# Shaping a minibinder against a PLAT domain

The target, a PLAT domain-containing protein: MGHYADQFKDRATFGFTKLYLNTADARVFARWRYKVSITLSGKSSVRGYINVALYGTGGNTKQYQIFQGKLQPPKSYTEIIDVEIDVGSVNKVKFLWNNNIINPTLPRLGAAKITVQDGKDGNVYNFCGSETVREDVLQTLMPC

The starting design, a 64-residue minibinder: MTRAEREDRYLDEHEEEFRRLFNRERRRFMAANPGLSNDDPALNRGFRRIFRRVQRRILRPVDQ

The predicted pose of the binder on its target:
């Protein structure tokens, strides 16, 4: 029970609100909130998931899932993530899409645009991509 | 209608359950593997394994 109670406060609103659970043996709790929007690119729909990791002047995050389900370019997907560090000024994003279907059509997807809004100060960072790739190929998007 | 088309329809009809199960397993996996970097293939293999397992579980009625 204690392990799963750590993310319940103020999840419906965007902003800098954190709940710390103080314990020496503890779960690491995310303290920094980012709103991430991904606009997909590609020619076909694929069931799977899309993840991002944020990179900035303060370091980088682990991969966080933005969406799982039917990936339907050119649709946009948005998620608020609570991450483990203050990334600072976001200057790079890594993007991954994946599926688990053995598909002889060898589908290719990418991210045309990724937008990151820092919940601490409201700053918005934009990243652009021009390629589609096979599943499980980590892509780097740079500022645009 | 092909089997793939039937499965895809069924997954669409059960998207919320799929999402709930996948996220639960993903959170457990991440908690158990805090040291995996974003570039580590083991991270992506873990996510793919979870996806496949959840999909098979959801599709079990269709396989009958």
């Amino acid at each position: 029970m204690g392990h799963y109670a750590d993310q319940f406060k103020d999840r419906a609103t965007f902003g800098f609100t954190k709940l710390y659970l103080n314990t020496a043996d503890a779960r690491v709790f995310a303290r920094w909130r980012y709103k991430v929007s991904i606009t997909l690119s590609g020619k076909s729909s694929v069931r799977g998931y899309i993840n991002v990791a944020l990179y900035g002047t303060g370091g980088n995050t682990k991969q966080y899932q933005i969406f799982q389900g039917k990936l339907q370019p050119p649709k946009s997907y948005t998620e608020i993530i609570d991450v483990e560090i203050d990334v600072g000024s976001v200057n790079k994003v890594k993007f991954l899409w994946n599926n688990n279907i053995i598909n002889p059509t060898l589908p290719r997807l990418g991210a045309a645009k990724i937008t990151v809004q820092d919940g601490k100060d409201g700053n918005v960072y934009n990243f652009c991509g021009s390629e589609t790739v096979r599943e499980d190929v980590l892509q780097t998007l740079m500022p645009c | 209608m092909t089997r793939a088309e039937r499965e895809d329809r069924y997954l669409d009809e059960h998207e919320e359950e799929f999402r709930r199960l996948f996220n639960r397993e993903r959170r457990r996996f991440m908690a158990a593997n805090p040291g995996l970097s974003n570039d580590d293939p083991a991270l992506n293999r873990g996510f793919r394994r979870i996806f496949r397992r959840v999909q098979r579980r959801i599709l079990r009625p269709v396989d009958q």

The site spans several target strands and their adjoining loops, mixing basic residues (Arg47, Lys70, Lys94), amides (Gln63, Gln65, Gln68, Asn100) and the ring of Tyr49. The binder covers it with two helices and a connecting loop.

All structures and binding outcomes here are computed, with no measurements behind them. Each candidate makes one substitution in the working design, the best binder so far, and is compared with it.

## The loop and its flanking helices

What does Asn38Gly do in the binder's loop?

Prediction: The candidate ranks lower. Asn38 hydrogen-bonds to target Tyr55 and the backbone of Thr61 and Gln63, while resting against Lys62. With glycine, the binder cannot be placed reliably, suggesting that the amide side chain anchors the loop.

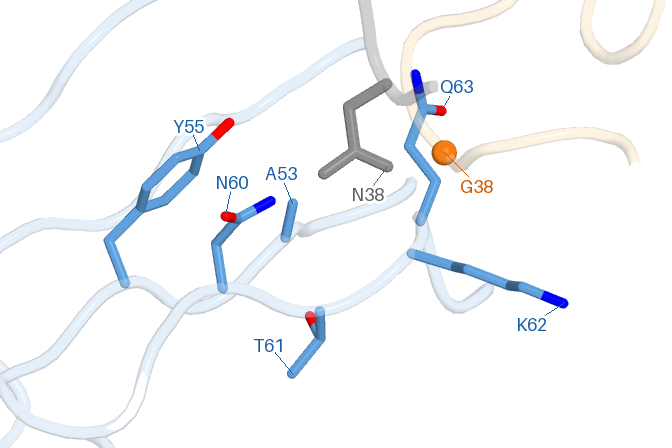
Asn38Gly near target Tyr55, Thr61, Lys62 and Gln63, with the old side chain gray, the new residue orange and target residues blue. The close-ups each come from a single predicted structure, whose polar contacts are dashed; a bond that most other predictions lack is treated as absent in the text.

How does Asn44Gln fare in helix 2?

Prediction: Predicted affinity falls. Asn44 hydrogen-bonds to target Gln63 and lies against Leu96. Glutamine keeps the amide, but its extra carbon may push that group out of position, and no dependable binding mode emerges.

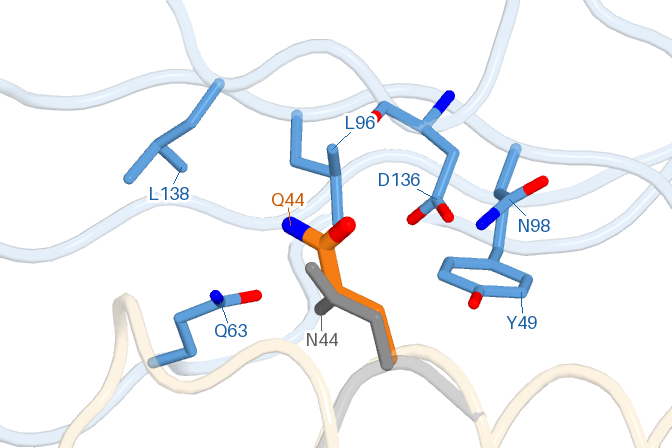
Asn44Gln, overlaid on the earlier pose, with target Gln63, Leu96 and Asn98.

What about Asp8Ser, early in helix 1?

Prediction: This is expected to be a weaker binder. Asp8 forms salt bridges with target Arg47 and Lys70. Serine has no charge to offer them, which probably explains why the binder's placement becomes uncertain.

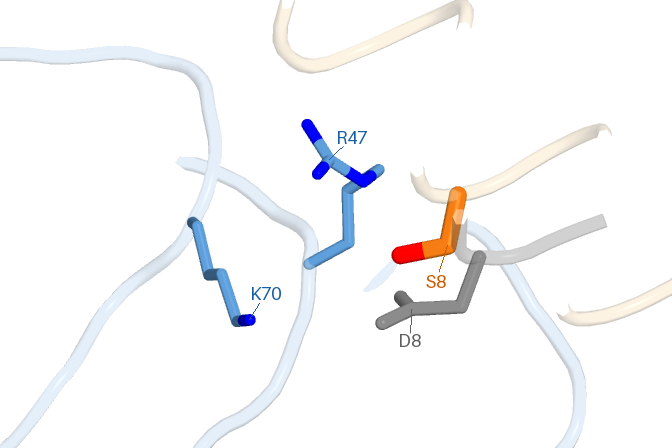
Asp8Ser beside target Arg47 and Lys70.

Does Phe18Leu, further along helix 1, make a difference?

Prediction: It is predicted to be harmless, ranking about the same. Leucine leans on target Gln68 as phenylalanine does, and binder Phe51 now reaches Gln68 too. A ring seems unnecessary here, but without a gain the working design keeps Phe18.

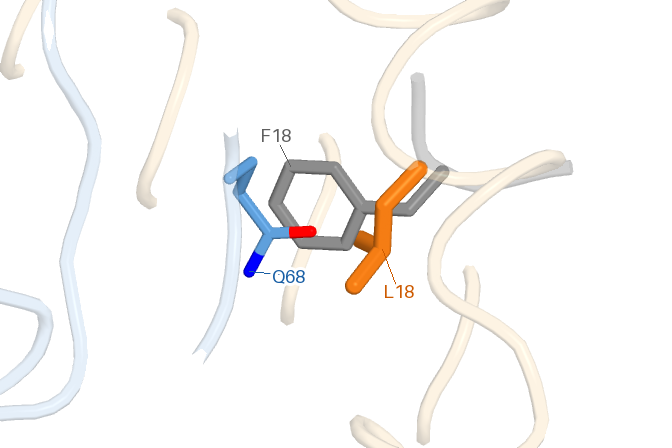
Phe18Leu beside target Gln68, with the old binder overlaid on the new pose.

Back in helix 2, what follows from Asn44His?

Prediction: The candidate ranks lower. No convincing complex replaces the one in which Asn44 meets target Gln63 and Leu96. Histidine and glutamine can both hydrogen-bond, so their shared problem may be size or geometry.

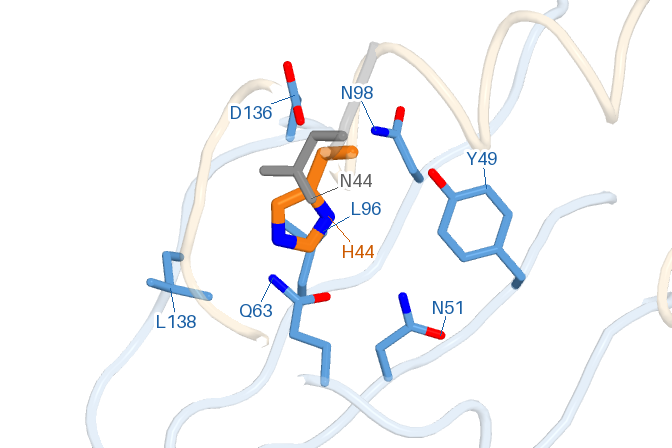
Asn44His, overlaid on the earlier pose, among target Tyr49, Gln63 and Leu96.

## Around target Arg47 and Tyr49

What happens with Phe51His in helix 2?

Prediction: Predicted affinity is about unchanged. Phe51 covers target Arg47, Gly48, Tyr49 and Asn100. Histidine retains only the last two but adds a hydrogen bond to Asn100. Among other shifts, binder Arg19 gains a salt bridge to target Glu79, while binder Asp8 loses its bridge to Lys70. The changes may cancel out, and Phe51 stays.

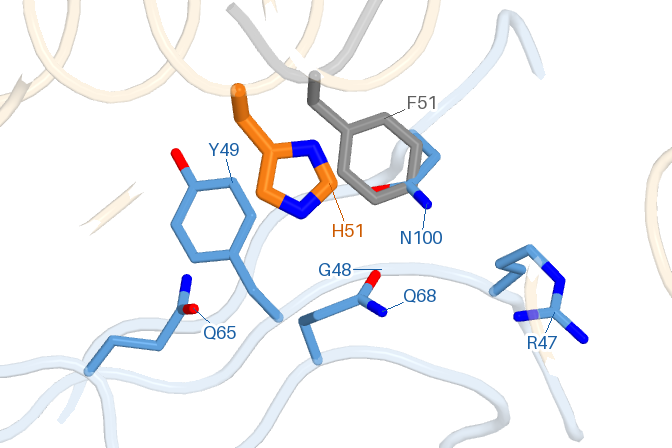
Phe51His with target Arg47, Gly48, Tyr49 and Asn100.

How does helix 1 respond to Asp8Tyr?

Prediction: The substitution is predicted to be harmful. The modelled complex becomes unreliable, and a large neutral ring apparently cannot replace the carboxylate that pairs with target Arg47 and Lys70.

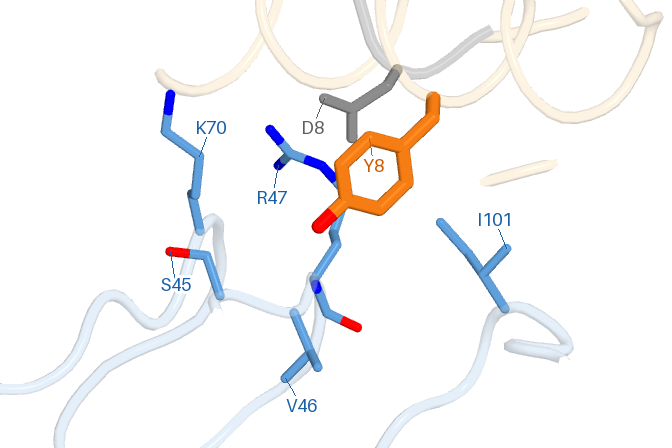
Asp8Tyr near target Val46, Arg47 and Lys70.

And Phe51Tyr, in helix 2?

Prediction: This candidate ranks higher and becomes the working design. Tyrosine still lies over target Gly48, Tyr49 and Asn100, though no longer against Arg47. Its hydroxyl may suit the polar surroundings, but no new hydrogen bond appears to explain the gain.

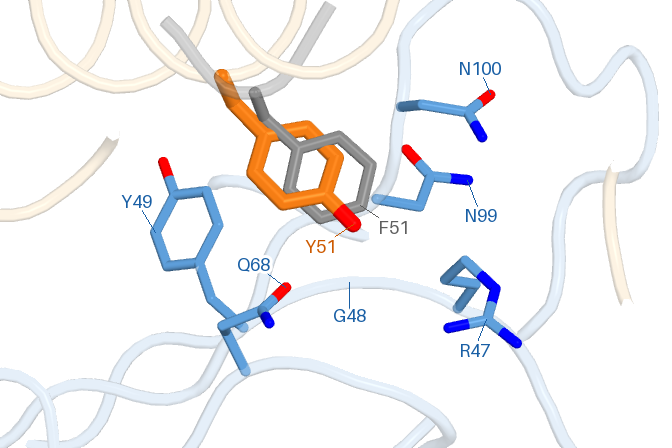
Phe51Tyr with target Gly48, Tyr49, Asn99 and Asn100.

What does Tyr51Asp do at the same position?

Prediction: Predicted affinity falls sharply. Aspartate removes the ring that covers target Gly48, Tyr49 and Asn100, leaving no trustworthy pose. Since phenylalanine, histidine and tyrosine are all accommodated, this patch probably prefers a flat ring to a short, charged group.

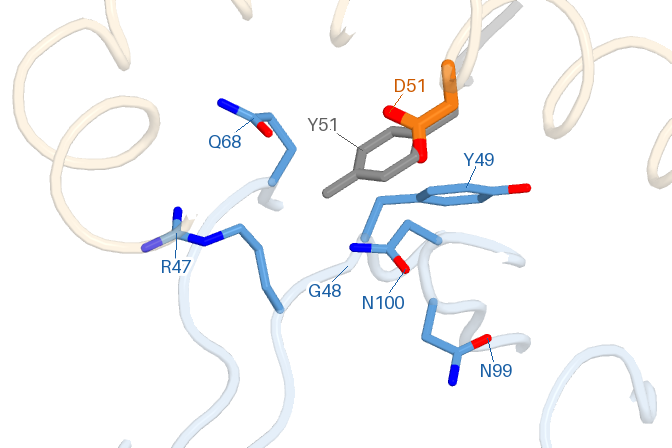
Tyr51Asp, overlaid on the earlier pose, with target Gly48, Tyr49 and Asn100.

## The charged contacts

Where does Asp39Arg, in the loop, leave the binder?

Prediction: It ranks far lower. Asp39 forms a salt bridge with target Lys94. Arginine reverses the charge, likely turning attraction into repulsion, and the binder has no well-defined placement.

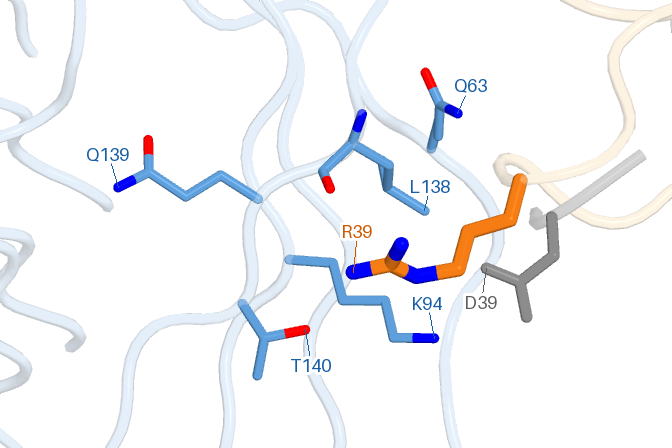
Asp39Arg, overlaid on the earlier pose, near target Lys94 and Leu138.

What comes of Asp8Gln in helix 1?

Prediction: A much weaker binder is expected. In the working design, Asp8 bridges to target Arg47 and Lys70, and its backbone also hydrogen-bonds to Arg47. Glutamine yields no reliable complex, suggesting that polarity without charge is insufficient.

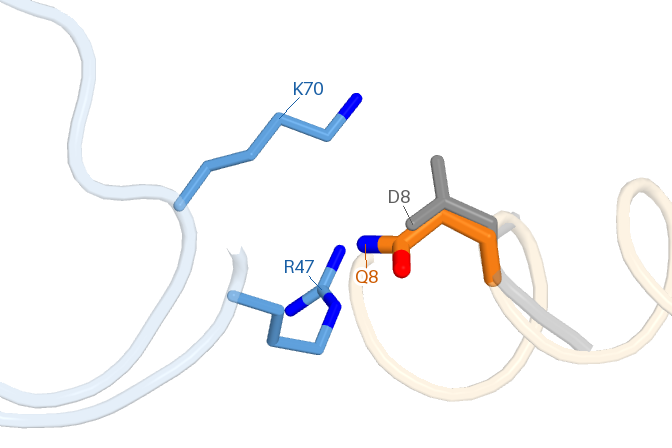
Asp8Gln, overlaid on the earlier pose, beside target Arg47 and Lys70.

## Along the helix faces

How does Met30Gln, late in helix 1, compare?

Prediction: Predicted affinity is much higher, and Gln30 joins the working design. Methionine rests on target Lys62, whereas glutamine only grazes Lys62 and Gln63. Binder Gln55 also loses its packing against target Asn100. These contacts do not explain the gain, though an amide may suit this polar edge better than a greasy side chain.

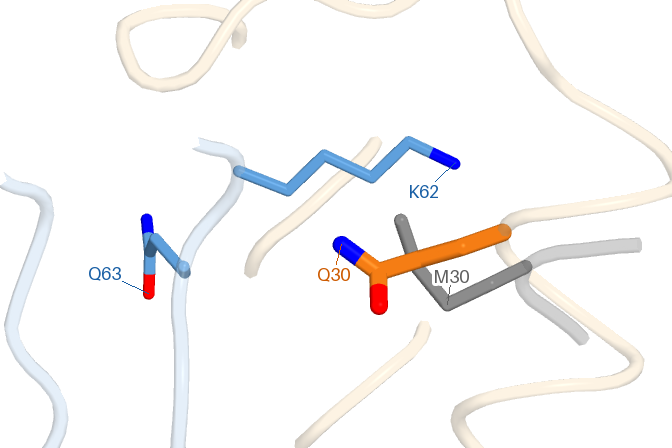
Met30Gln beside target Lys62 and Gln63.

What is the effect of Gln55Leu in helix 2?

Prediction: It is predicted to be very harmful. Gln55 hydrogen-bonds to target Asn100, which leucine's side chain cannot do. The binding mode becomes uncertain, so that bond may help secure this end of the helix.

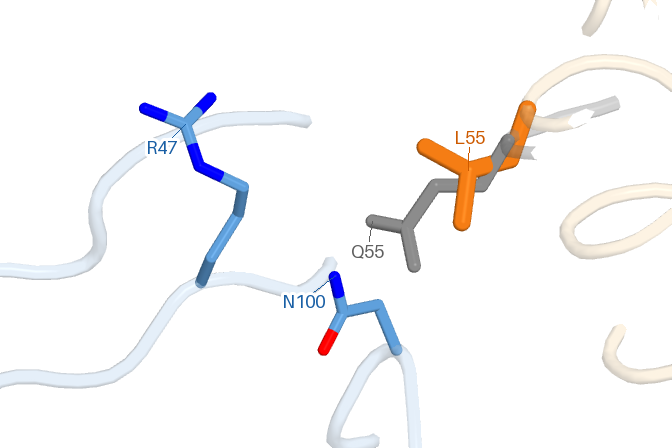
Gln55Leu near target Arg47 and Asn100.

How does Phe18Lys play out in helix 1?

Prediction: The candidate ranks far lower. Phe18 sits against target Gln68, but lysine merely brushes Arg47, Gln68 and Asn100. Binder Glu15 gains contacts with target Arg47 and Gln68, while binder Asn38 and Arg48 lose hydrogen bonds to target Gln63 and Asn99, respectively. Given that leucine is tolerated, position 18 seems to need nonpolar bulk.

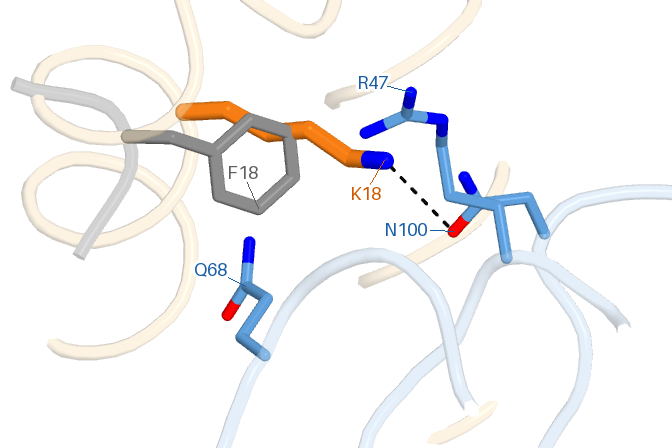
Phe18Lys with target Arg47, Gln68 and Asn100.

What does Asp8Trp do to the same helix?

Prediction: Predicted affinity is far lower. Tryptophan cannot form salt bridges with target Arg47 and Lys70, and no credible pose is found. Serine, tyrosine, glutamine and tryptophan differ widely in size, which points to the missing charge as their common problem.

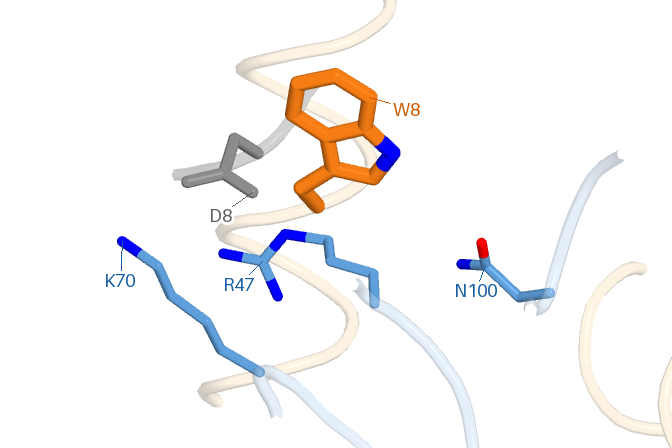
Asp8Trp near target Arg47, Lys70 and Asn100.

## Beside target Gln63 and Gln65

What about Arg26Gln in helix 1?

Prediction: This is expected to be a much stronger binder, and it becomes the working design. Arg26 scarcely reaches target Gln63, whereas glutamine hydrogen-bonds to Asn51 and Gln65. An amide both donates and accepts hydrogen bonds, which plausibly suits these partners. Other contacts shift too: binder Arg27 gains a hydrogen bond to the target's Gln63 backbone, while binder Arg48 loses bonds to target Asn99 and Glu135.

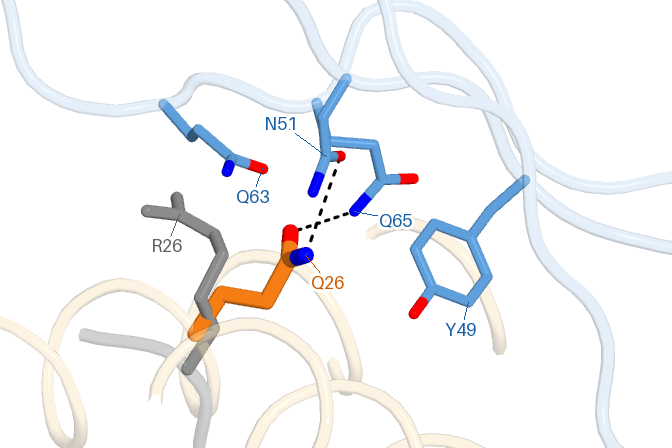
Arg26Gln with target Tyr49, Asn51, Gln63 and Gln65.

One helical turn away, how does Asn23Leu fare?

Prediction: Predicted affinity falls, so Asn23 stays. Leucine settles against target Gln65, which asparagine only skims, but binder Arg48 loses its hydrogen bond to target Asn98. Nonpolar contact with an amide may be too little compensation.

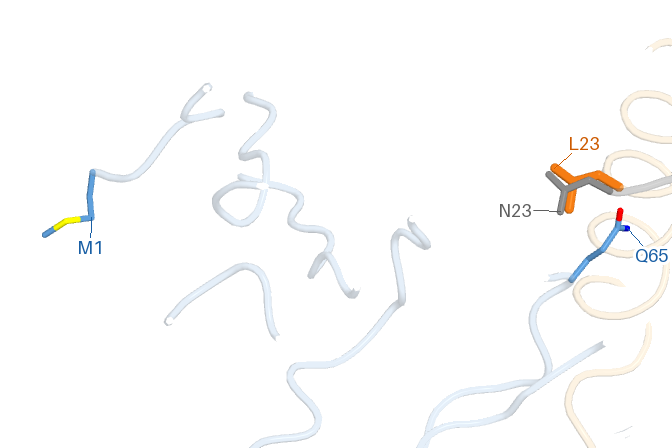
Asn23Leu near target Met1 and Gln65.

## The whole interface

The best design carries Phe51Tyr, Met30Gln and Arg26Gln. It ranks far higher than the start, and its interface is predicted with confidence.

Its sequence: MTRAEREDRYLDEHEEEFRRLFNREQRRFQAANPGLSNDDPALNRGFRRIYRRVQRRILRPVDQ

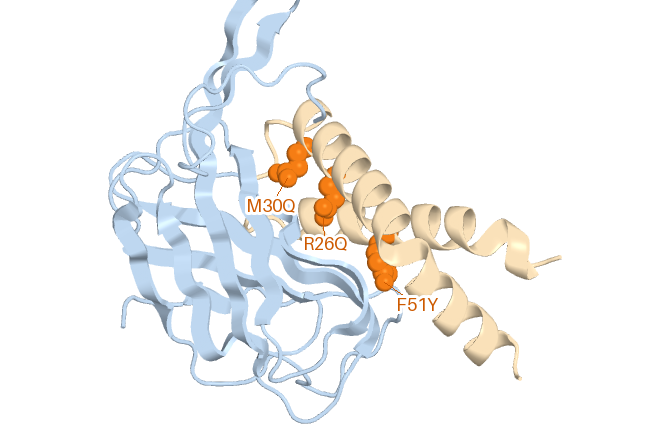
The final complex, with the target pale blue, the binder pale orange and the side chains from Arg26Gln, Met30Gln and Phe51Tyr as orange spheres.

The predictions favor acidic binder residues opposite the target's positive charges: Asp8 at Arg47 and Lys70, and Asp39 at Lys94. Binder Asp12 also pairs with Arg47 and Lys70, though no candidate tests it.

Across the polar surface, they favor amides of suitable length. Binder Gln26 meets target Asn51 and Gln65, binder Asn38 and Asn44 converge on target Gln63, and binder Gln55 reaches target Asn100. In the final model, binder Gln30 also hydrogen-bonds to the Gln63 backbone. For packing, they favor phenylalanine or leucine at position 18 against target Gln68, and a ring at 51, preferably tyrosine, over target Gly48 and Tyr49.

The changes to avoid, by these predictions, are neutralizing position 8, reversing the charge at 39, putting lysine at 18 or aspartate at 51, removing the side chain at 38, enlarging 44, and trading the amides at 23 or 55 for leucine.